Covering an acidic and arginine-rich face of an acetyltransferase with a nanobody

The surface covered by the binder in this example is strongly mixed in character. Acidic side chains on helices, strands and a loop lie near a strand and loop rich in arginine, and aromatic and small hydrophobic residues fill the spaces between them. It belongs to the [ribosomal protein bS18]-alanine N-acetyltransferase of Actinomycetes, an enzyme that acetylates the N-terminal alanine of a ribosomal protein. The binder is a nanobody, and both chains are numbered sequentially as shown. The structures and the verdicts of better or worse were all calculated, and none was measured in a laboratory.

Target sequence: MTAHSEPLTVGGLTRADAQRCAELEAQLFDGDDPWPAAAFHRELASAHNHYVGARVGETLVGYAGISRLGRTPPYEYEVHTIGVDPAYQGRGIGRRLLDELLTFADGGAVYLEVRTDNEAAIGLYASVGFERIGLRRRYYRVSGADAYTMRREPT
Starting nanobody: EVQLVESGGGLVQAGGSLRLSCAASGSIIADNALRWYRQAPGKQRELVASIFSDGGPFYVDSVKGRFTISRDNAENTLYLQMNSLKPEDTAVYYCWDRPGGRHSRGYWGQGTQVTVSS

Here is the predicted structure of the unmutated complex.
């Protein structure tokens, strides 16, 4: 069987995935402060974080992570990253990853930043209840690009 | 090291006003996202207001029209002006500072108590 016959699976990221995530980050976030492998190692080491990956066969084709904010319940959450291999975009993988993060948030408020010109991502986030609450000028340190902060109200 | 110190809390009668301050050190707040949160006894910590790089505010519905978030970049200080206070506003109020960049994270203050008597 070829890799094309294998189903898409979503499960936890591990330390072994960090290098592949960093390679995808470099492709997806060029100029937008891409994360190196060490950042993924730090994120995966925290009990307050939840990181998931999407795979076709053995190949990691997407990843996403969310962090719990605050010391006491009820918690708020911040999406730290979400990325899909360009060759696998347009297949609903981003939405499947986002759904896993929202399940982890368990009805708590969720925040994220998104590049102001990323219409596809903004549309995806709006479709699951995120609303734009403000503008972050020059949020991306190298490119100087702006971001919207978006918030999903607690349920 | 980023440090956020809230002040200006206290006891006030319903209908009164109070101004909270959050002095920041180790972080220059001018381009940061800044927030006030509050936590009442036995209740969820909740967002109160945010202020963004362009000075634009966001308020949750329960405080809209009564509270005003602002900042003084020269003093590196965030403010919350609270008017028409209600007993339901009784809580510990926290400031929160989020520097720009995908690698940065938010920082919390220690909190200041606001008590509104009926």
């Amino acid at each position: 069987m070829t890799a094309h016959s294998e189903p898409l699976t979503v499960g936890g990221l591990t330390r072994a995935d960090a290098q592949r995530c960093a390679e995808l980050e470099a492709q997806l976030f060029d100029g937008d402060d891409p994360w190196p492998a060490a950042a993924f190692h730090r994120e995966l080491a925290s009990a307050h974080n939840h990181y998931v990956g999407a795979r076709v066969g053995e190949t990691l084709v997407g990843y996403a992570g969310i962090s719990r904010l605050g010391r006491t319940p009820p918690y708020e959450y911040e999406v730290h990253t979400i990325g899909v291999d360009p060759a696998y975009q347009g297949r609903g993988i981003g939405r499947r990853l986002l759904d896993e993060l929202l399940t982890f948030a368990d009805g708590g408020a969720v925040y994220l930043e998104v590049r102001t010109d990323n219409e596809a991502a903004i549309g995806l986030y709006a479709s699951v209840g995120f609303e734009r609450i403000g503008l972050r000028r020059r949020y991306y340190r190298v490119s100087g690009a702006d971001a919207y902060t978006m918030r999903r109200e607690p349920t | 090291e980023v440090q956020l110190v809230e002040s200006g809390g206290g006891l006030v009668q319903a209908g009164g006003s109070l101004r909270l301050s959050c002095a920041a050190s180790g972080s220059i707040i001018a381009d940061n996202a800044l927030r006030w949160y509050r936590q009442a006894p036995g209740k969820q910590r909740e967002l109160v207001a945010s202020i963004f790089s362009d000075g634009g505010p966001f308020y949750v519905d329960s405080v809209k029209g009564r509270f005003t978030i602002s900042r003084d970049n020269a003093e590196n200080t965030l403010y919350l002006q609270m008017n028409s206070l209600k007993p339901e506003d009784t809580a510990v109020y926290y400031c929160w500072d989020r520097p720009g960049g995908r690698h940065s994270r938010g920082y919390w203050g220690q909190g200041t108590q606001v008590t509104v008597s009926s």

In the starting design, the third binding loop (CDR3) did most of the polar work. Binder Arg98 formed a salt bridge with target Glu78, Arg102 with Glu25, and Arg105 with Glu43. Binder Gly101 and His103 added hydrogen bonds to Tyr139 and to the Asp33–Pro34 backbone. In CDR2, Phe52 and Phe58 packed on target Ile133, while Ser53 bonded to Leu135 and Arg137. This design was the first incumbent.

The first variant carried Phe52→Ile + Gly100→Glu + Arg105→Leu, and it was predicted to bind far worse. Phe52 had packed on target Ile133, Gly134, Arg136 and Thr149, Arg105 had held Glu43, and Gly100 had made only slight contact. The variant could not be placed reliably on the target, so its new contacts are unknown. Loss of the aromatic ring and of a positive charge may both have contributed. The incumbent stayed.

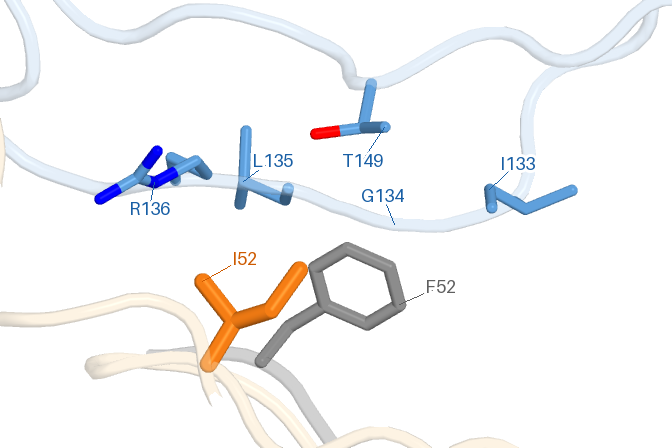
Binder Phe52→Ile, with the old side chain in gray, the new one in orange, and target residues Ile133, Gly134, Leu135, Arg136 and Thr149 in blue. Dashes in these pictures mark polar contacts in a single prediction; the discussion ignores those that don't recur across predictions.

Next came Arg35→Gln + Ser53→Arg + Asp54→Asn, whose predicted effect was strongly negative. Arg35 had packed on target Tyr111, and Ser53 had packed on Arg136 and Arg137 as well as bonding to the backbone there. Again no dependable placement emerged. One likely problem is that Arg53 brought a bulky positive charge towards two target arginines.

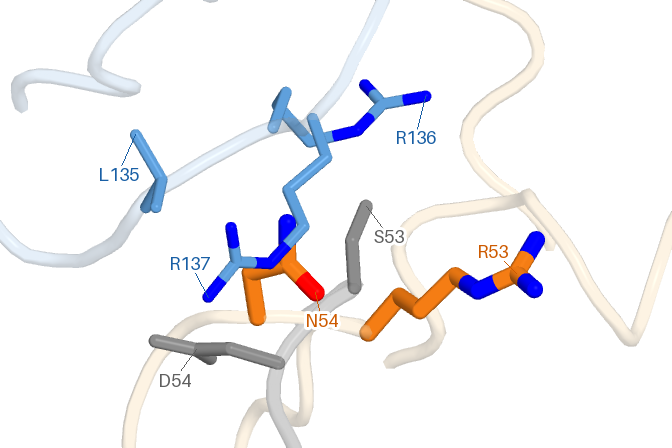
Binder Ser53→Arg and Asp54→Asn, laid onto the earlier design's pose, near target Leu135, Arg136 and Arg137.

The variant Asp31→Asn + Ser53→Arg was also predicted to impair binding severely. Here the contacts could be read. The backbone of Asn31 gained a hydrogen bond to target Arg136, as did that of Pro99, but Arg53 kept only a faint touch on Arg137, where Ser53 had bonded and packed. The gains evidently did not make up for what was lost, perhaps because arginine was too large and too positive for this spot.

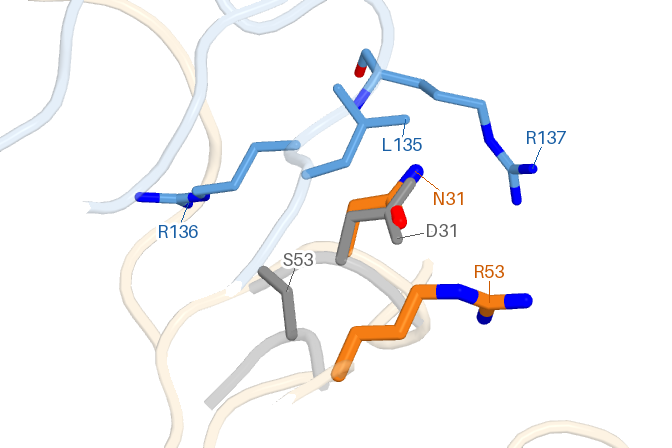
Binder Ser53→Arg and Asp31→Asn, with the old binder laid onto the new pose, near target Leu135, Arg136 and Arg137.

With Ala33→Leu + Ser53→Asp + Pro57→Thr, binding was predicted to be worse, though not drastically so. Leu33 packed on target Arg136 just as Ala33 had, and residue 57 had no steady contact before or after. Asp53 kept its side-chain hydrogen bond to the Arg137 backbone but lost the backbone pairing with Leu135 and the packing on both arginines. That loss is the likeliest cause, although Asp54 newly packed on Arg137.

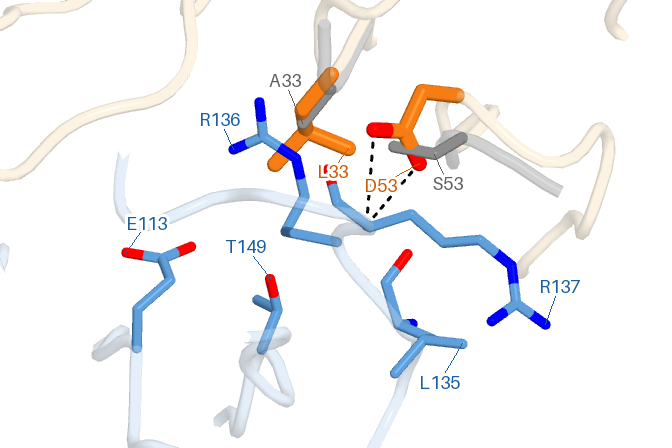
Binder Ser53→Asp and Ala33→Leu, near target Glu113, Leu135, Arg136, Arg137 and Thr149.

Asn32→Gln + Phe58→Lys + Arg102→His followed, and the predicted effect was strongly negative. Arg102 had been the busiest binder residue, bridging to target Glu25, bonding to Asp33, Trp35 and Thr81, and packing on Phe29, Asp33 and Tyr140. Phe58 had packed on Ile133, and Asn32 had lain lightly against Arg136. The new contacts could not be resolved. Histidine is shorter and less reliably charged than arginine, which may have cost the bridge to Glu25.

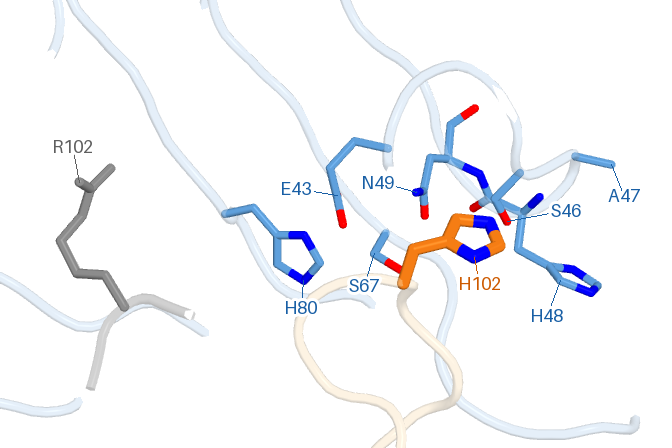
Binder Arg102→His, laid onto the earlier design's pose, with target Glu43, Ser46, Ala47, His48, Asn49, Ser67 and His80 drawn.

The pair Arg98→Leu + Arg105→Pro was predicted to bind far worse. In the incumbent, Arg98 bridged to target Glu78 and also bonded to Arg136 and Tyr139, while Arg105 bridged to Glu43. Both replacements removed a positive charge facing an acid, a plausible reason for the fall, but the variant had no trustworthy placement and the two effects cannot be separated.

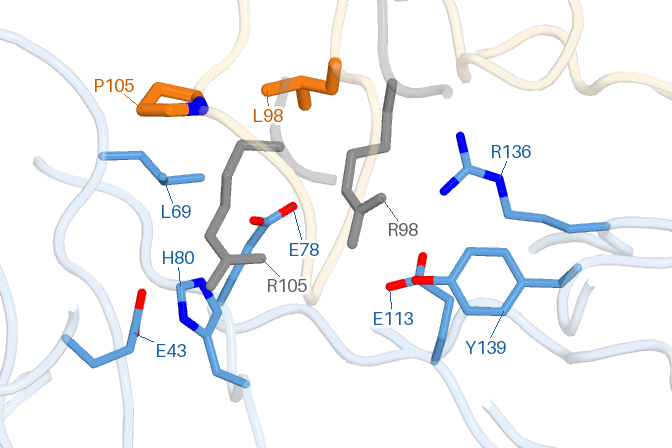
Binder Arg98→Leu and Arg105→Pro, near target Glu43, Leu69, Glu78, His80, Glu113, Arg136 and Tyr139.

Ala33→Glu + Arg98→Lys was predicted to improve binding, and both replacements were carried forward. Lys98 kept the salt bridge to target Glu78, added one to Glu113, and retained its backbone hydrogen bond to Arg136, though the bond to Tyr139 was lost. Glu33 still packed on Arg136 but sat near the like-charged Glu113. A lysine serving two acids probably helped, yet the pair was tested only together.

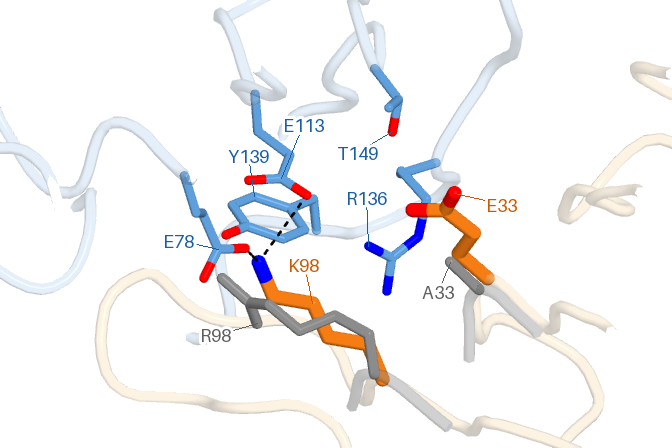
Binder Arg98→Lys and Ala33→Glu, near target Glu78, Glu113, Arg136, Tyr139 and Thr149.

On this new incumbent, Phe58→Leu + Arg102→Leu was predicted to impair binding severely. Phe58 now packed on target Arg151 as well as Ile133, and Arg102 kept its bridge to Glu25 and its surrounding bonds. The variant's contacts were not resolved. Leucine at 102 can neither pair with an acid nor hydrogen-bond through its side chain, which probably mattered.

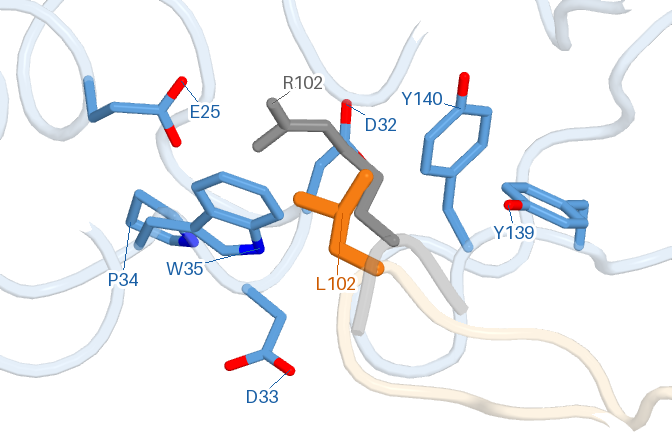
Binder Arg102→Leu, near target Glu25, Asp32, Asp33, Pro34, Trp35, Tyr139 and Tyr140.

Gly101→Met + His103→Val fared far worse in the prediction. Met101 packed on target Tyr139 and Tyr140 but lost the backbone-to-backbone hydrogen bond with Tyr139, keeping one other bond from its backbone. Val103 had no steady contact, whereas His103 had bonded to the Asp33 and Pro34 backbone and packed on Asp33 and Trp35. The whole binder shifted, and Arg102 lost its packing on Phe29. Bulk at 101 may have forced the move.

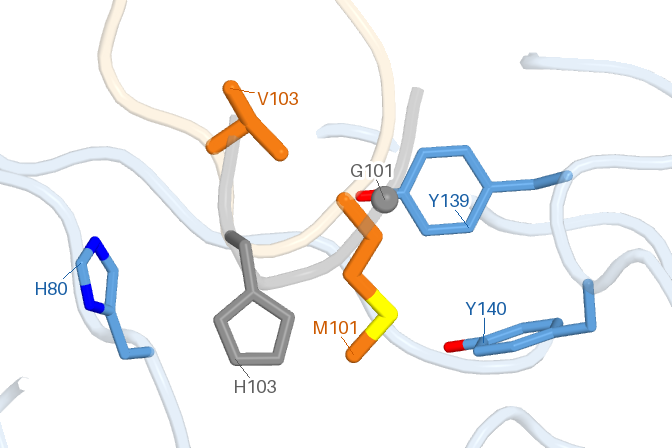
Binder Gly101→Met and His103→Val, with the old binder laid onto the new pose, near target His80, Tyr139 and Tyr140.

In the next variant, Asn32→Leu + His103→Phe, the predicted effect was strongly negative despite added packing. Leu32 rested on target Arg136 and Tyr139, and Phe103 on Asp33, Pro34, Trp35 and Pro36. Glu33 also gained a hydrogen bond to Thr149. Phenylalanine, however, cannot make the side-chain hydrogen bonds of His103, and their loss is a reasonable suspect.

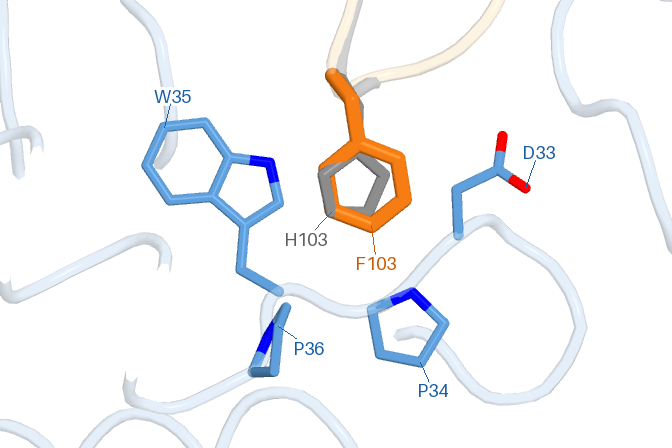
Binder His103→Phe, near target Asp33, Pro34, Trp35 and Pro36.

Asp31→Ser + Asn32→Gly was predicted to bind worse, by a moderate margin. In the incumbent, Asp31 formed a salt bridge with target Arg138; Ser31 merely brushed Arg136, as did Gly32. Packing by Asp54 on Leu135 and by Phe58 on Arg151 also disappeared. The missing negative charge at 31 offers the simplest explanation.

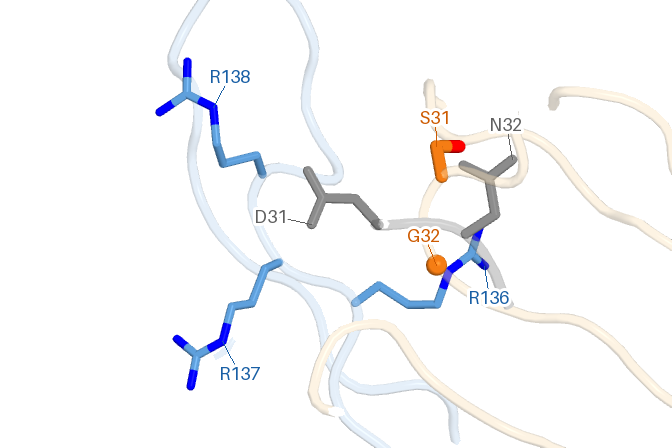
Binder Asp31→Ser and Asn32→Gly, near target Arg136, Arg137 and Arg138.

For Glu33→Leu + Ser53→Asn + Phe58→Tyr, predicted binding was essentially unchanged, so the incumbent stayed. Leu33 still packed on target Arg136. Asn53 lost the backbone pairing with Leu135 but kept its packing and its bonds to Arg137, and Tyr58 kept Ile133 while giving up Arg151. Asp54 gained packing on Arg137, and Arg102 lost a backbone bond to Asp33. Small gains and losses may have cancelled.

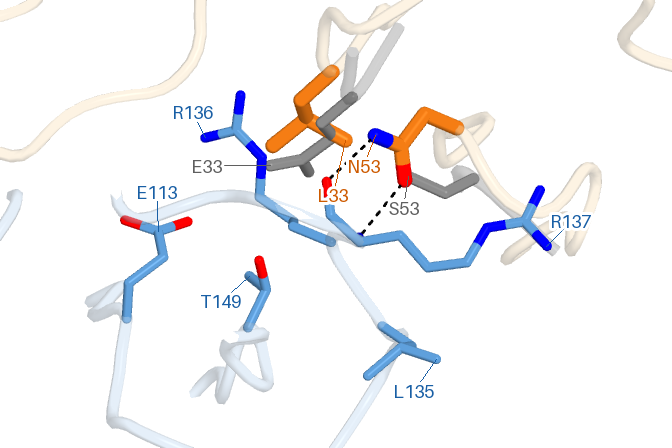
Binder Ser53→Asn and Glu33→Leu, near target Glu113, Leu135, Arg136, Arg137 and Thr149.

Asp54→Asn + Phe58→Met + Gly101→Leu was predicted to bind far worse. The residues replaced had packed on target Leu135 (Asp54) and on Ile133 and Arg151 (Phe58), and had bonded through the backbone to Tyr139 (Gly101). The variant could not be positioned with confidence. A bulky side chain at 101 is one possible cause.

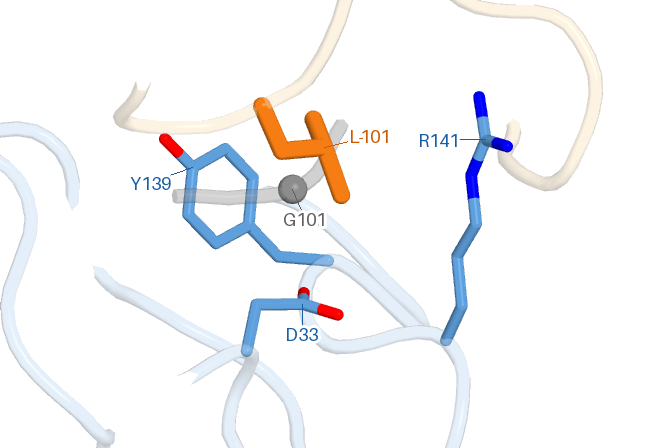
Binder Gly101→Leu, near target Asp33, Tyr139 and Arg141.

Ser53→Asn + Phe58→Tyr + Ser104→Ala was predicted to improve binding, and all three replacements entered the incumbent. Asn53 and Tyr58 made the same direct contacts as when paired with Leu33, and residue 104 had no steady contact either way. Tyr37 gained a hydrogen bond to target Tyr111, and Asp54 packed on Arg137. These contacts do not show which replacement helped. With Leu33 in place of Ala104, the same two changes had brought no gain.

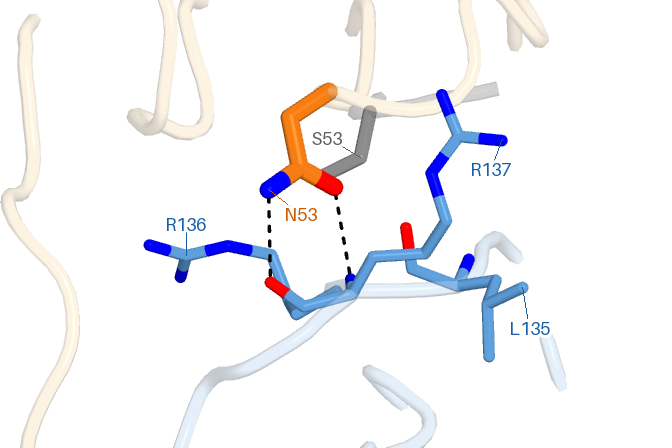
Binder Ser53→Asn, near target Leu135, Arg136 and Arg137.

The variant Asp54→Glu + Gly100→Trp + His103→Tyr had a strongly negative predicted effect. Glu54 kept the packing on target Leu135 and Arg137. Trp100 packed on Tyr139 and Arg141 but lost its backbone bond to Arg141, and Tyr103 kept only Asp33, losing its hydrogen bond and Trp35. The larger side chains may have fitted poorly in CDR3.

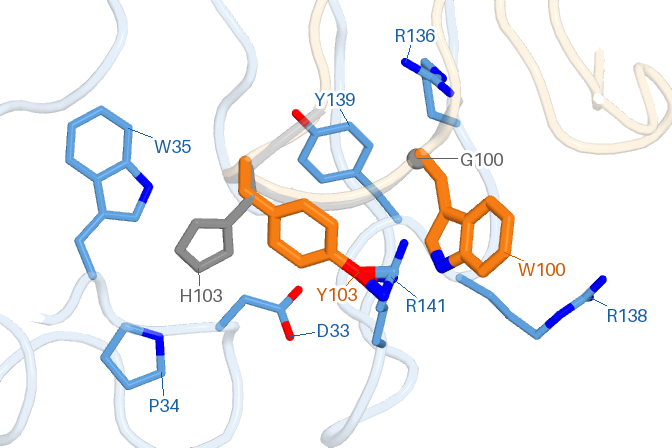
Binder His103→Tyr and Gly100→Trp, near target Asp33, Pro34, Trp35, Arg136, Arg138, Tyr139 and Arg141.

With Asp31→Glu + Glu33→Tyr + Arg102→Pro, binding was predicted to be far worse. Glu31 lost the salt bridge to target Arg138. Tyr33 packed on Arg136 and Thr149 but gave up the salt bridge and hydrogen bond that Glu33 had made to them. Pro102 packed on Asp33, Tyr139 and Tyr140, without the bridge to Glu25 or the bonds around it. The loss of charged pairs probably weighed most.

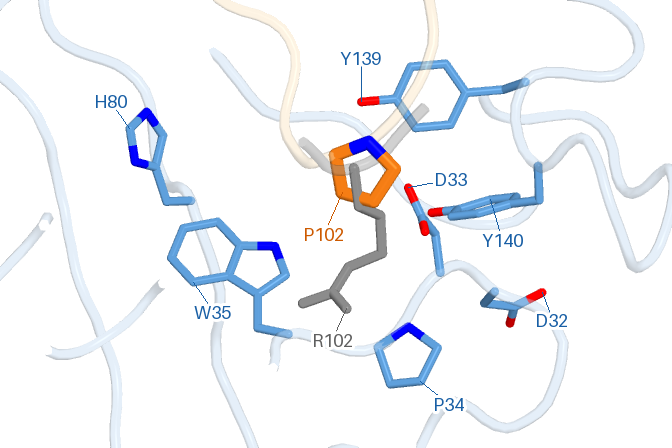
Binder Arg102→Pro, near target Asp32, Asp33, Pro34, Trp35, His80, Tyr139 and Tyr140.

The incumbent therefore remained the design with Ala33→Glu, Ser53→Asn, Phe58→Tyr, Arg98→Lys and Ser104→Ala, the best of the series and predicted to bind far better than the starting nanobody.

Final nanobody: EVQLVESGGGLVQAGGSLRLSCAASGSIIADNELRWYRQAPGKQRELVASIFNDGGPYYVDSVKGRFTISRDNAENTLYLQMNSLKPEDTAVYYCWDKPGGRHARGYWGQGTQVTVSS

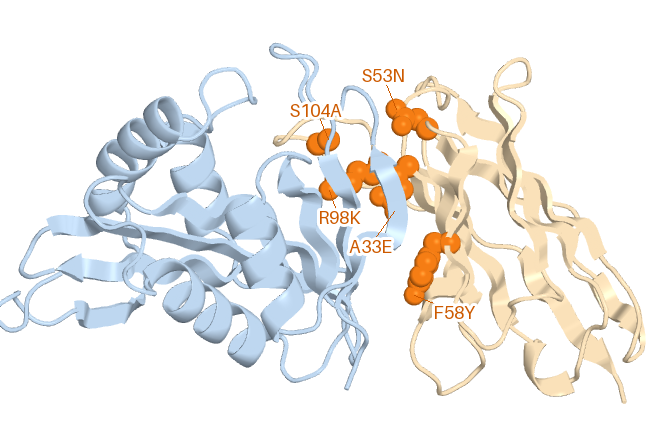
The whole final complex, with the target in pale blue, the binder in pale orange, and the side chains that differ from the start as orange spheres.

What the predictions favor is a binder that answers this target's charges in kind. Positive side chains belong opposite its acids: Arg102 at Glu25, Arg105 at Glu43, and lysine at 98 between Glu78 and Glu113. Every variant that removed the charge at 98 or 105, or replaced Arg102, did far worse, though always in company with other changes. Asp31, facing Arg138, is best kept, since asparagine, serine and glutamate all accompanied losses. Glu33 suits Arg136, but its value is less certain, because leucine there was once tolerated.

Around these charges, the predictions favor aromatic residues at 52 and 58, where phenylalanine or tyrosine packs on Ile133, and a small, uncharged polar residue at 53, where arginine and aspartate both fared badly. They favor glycine at 100 and 101 and histidine at 103, whose hydrogen bonding the valine, phenylalanine and tyrosine variants all lost. Bulk in that part of CDR3 is best avoided, as is extra positive charge beside Arg136 and Arg137. More packing alone was no substitute for lost polar contacts. Because replacements were always tested together, each of these preferences remains an inference about a position, not a proven effect.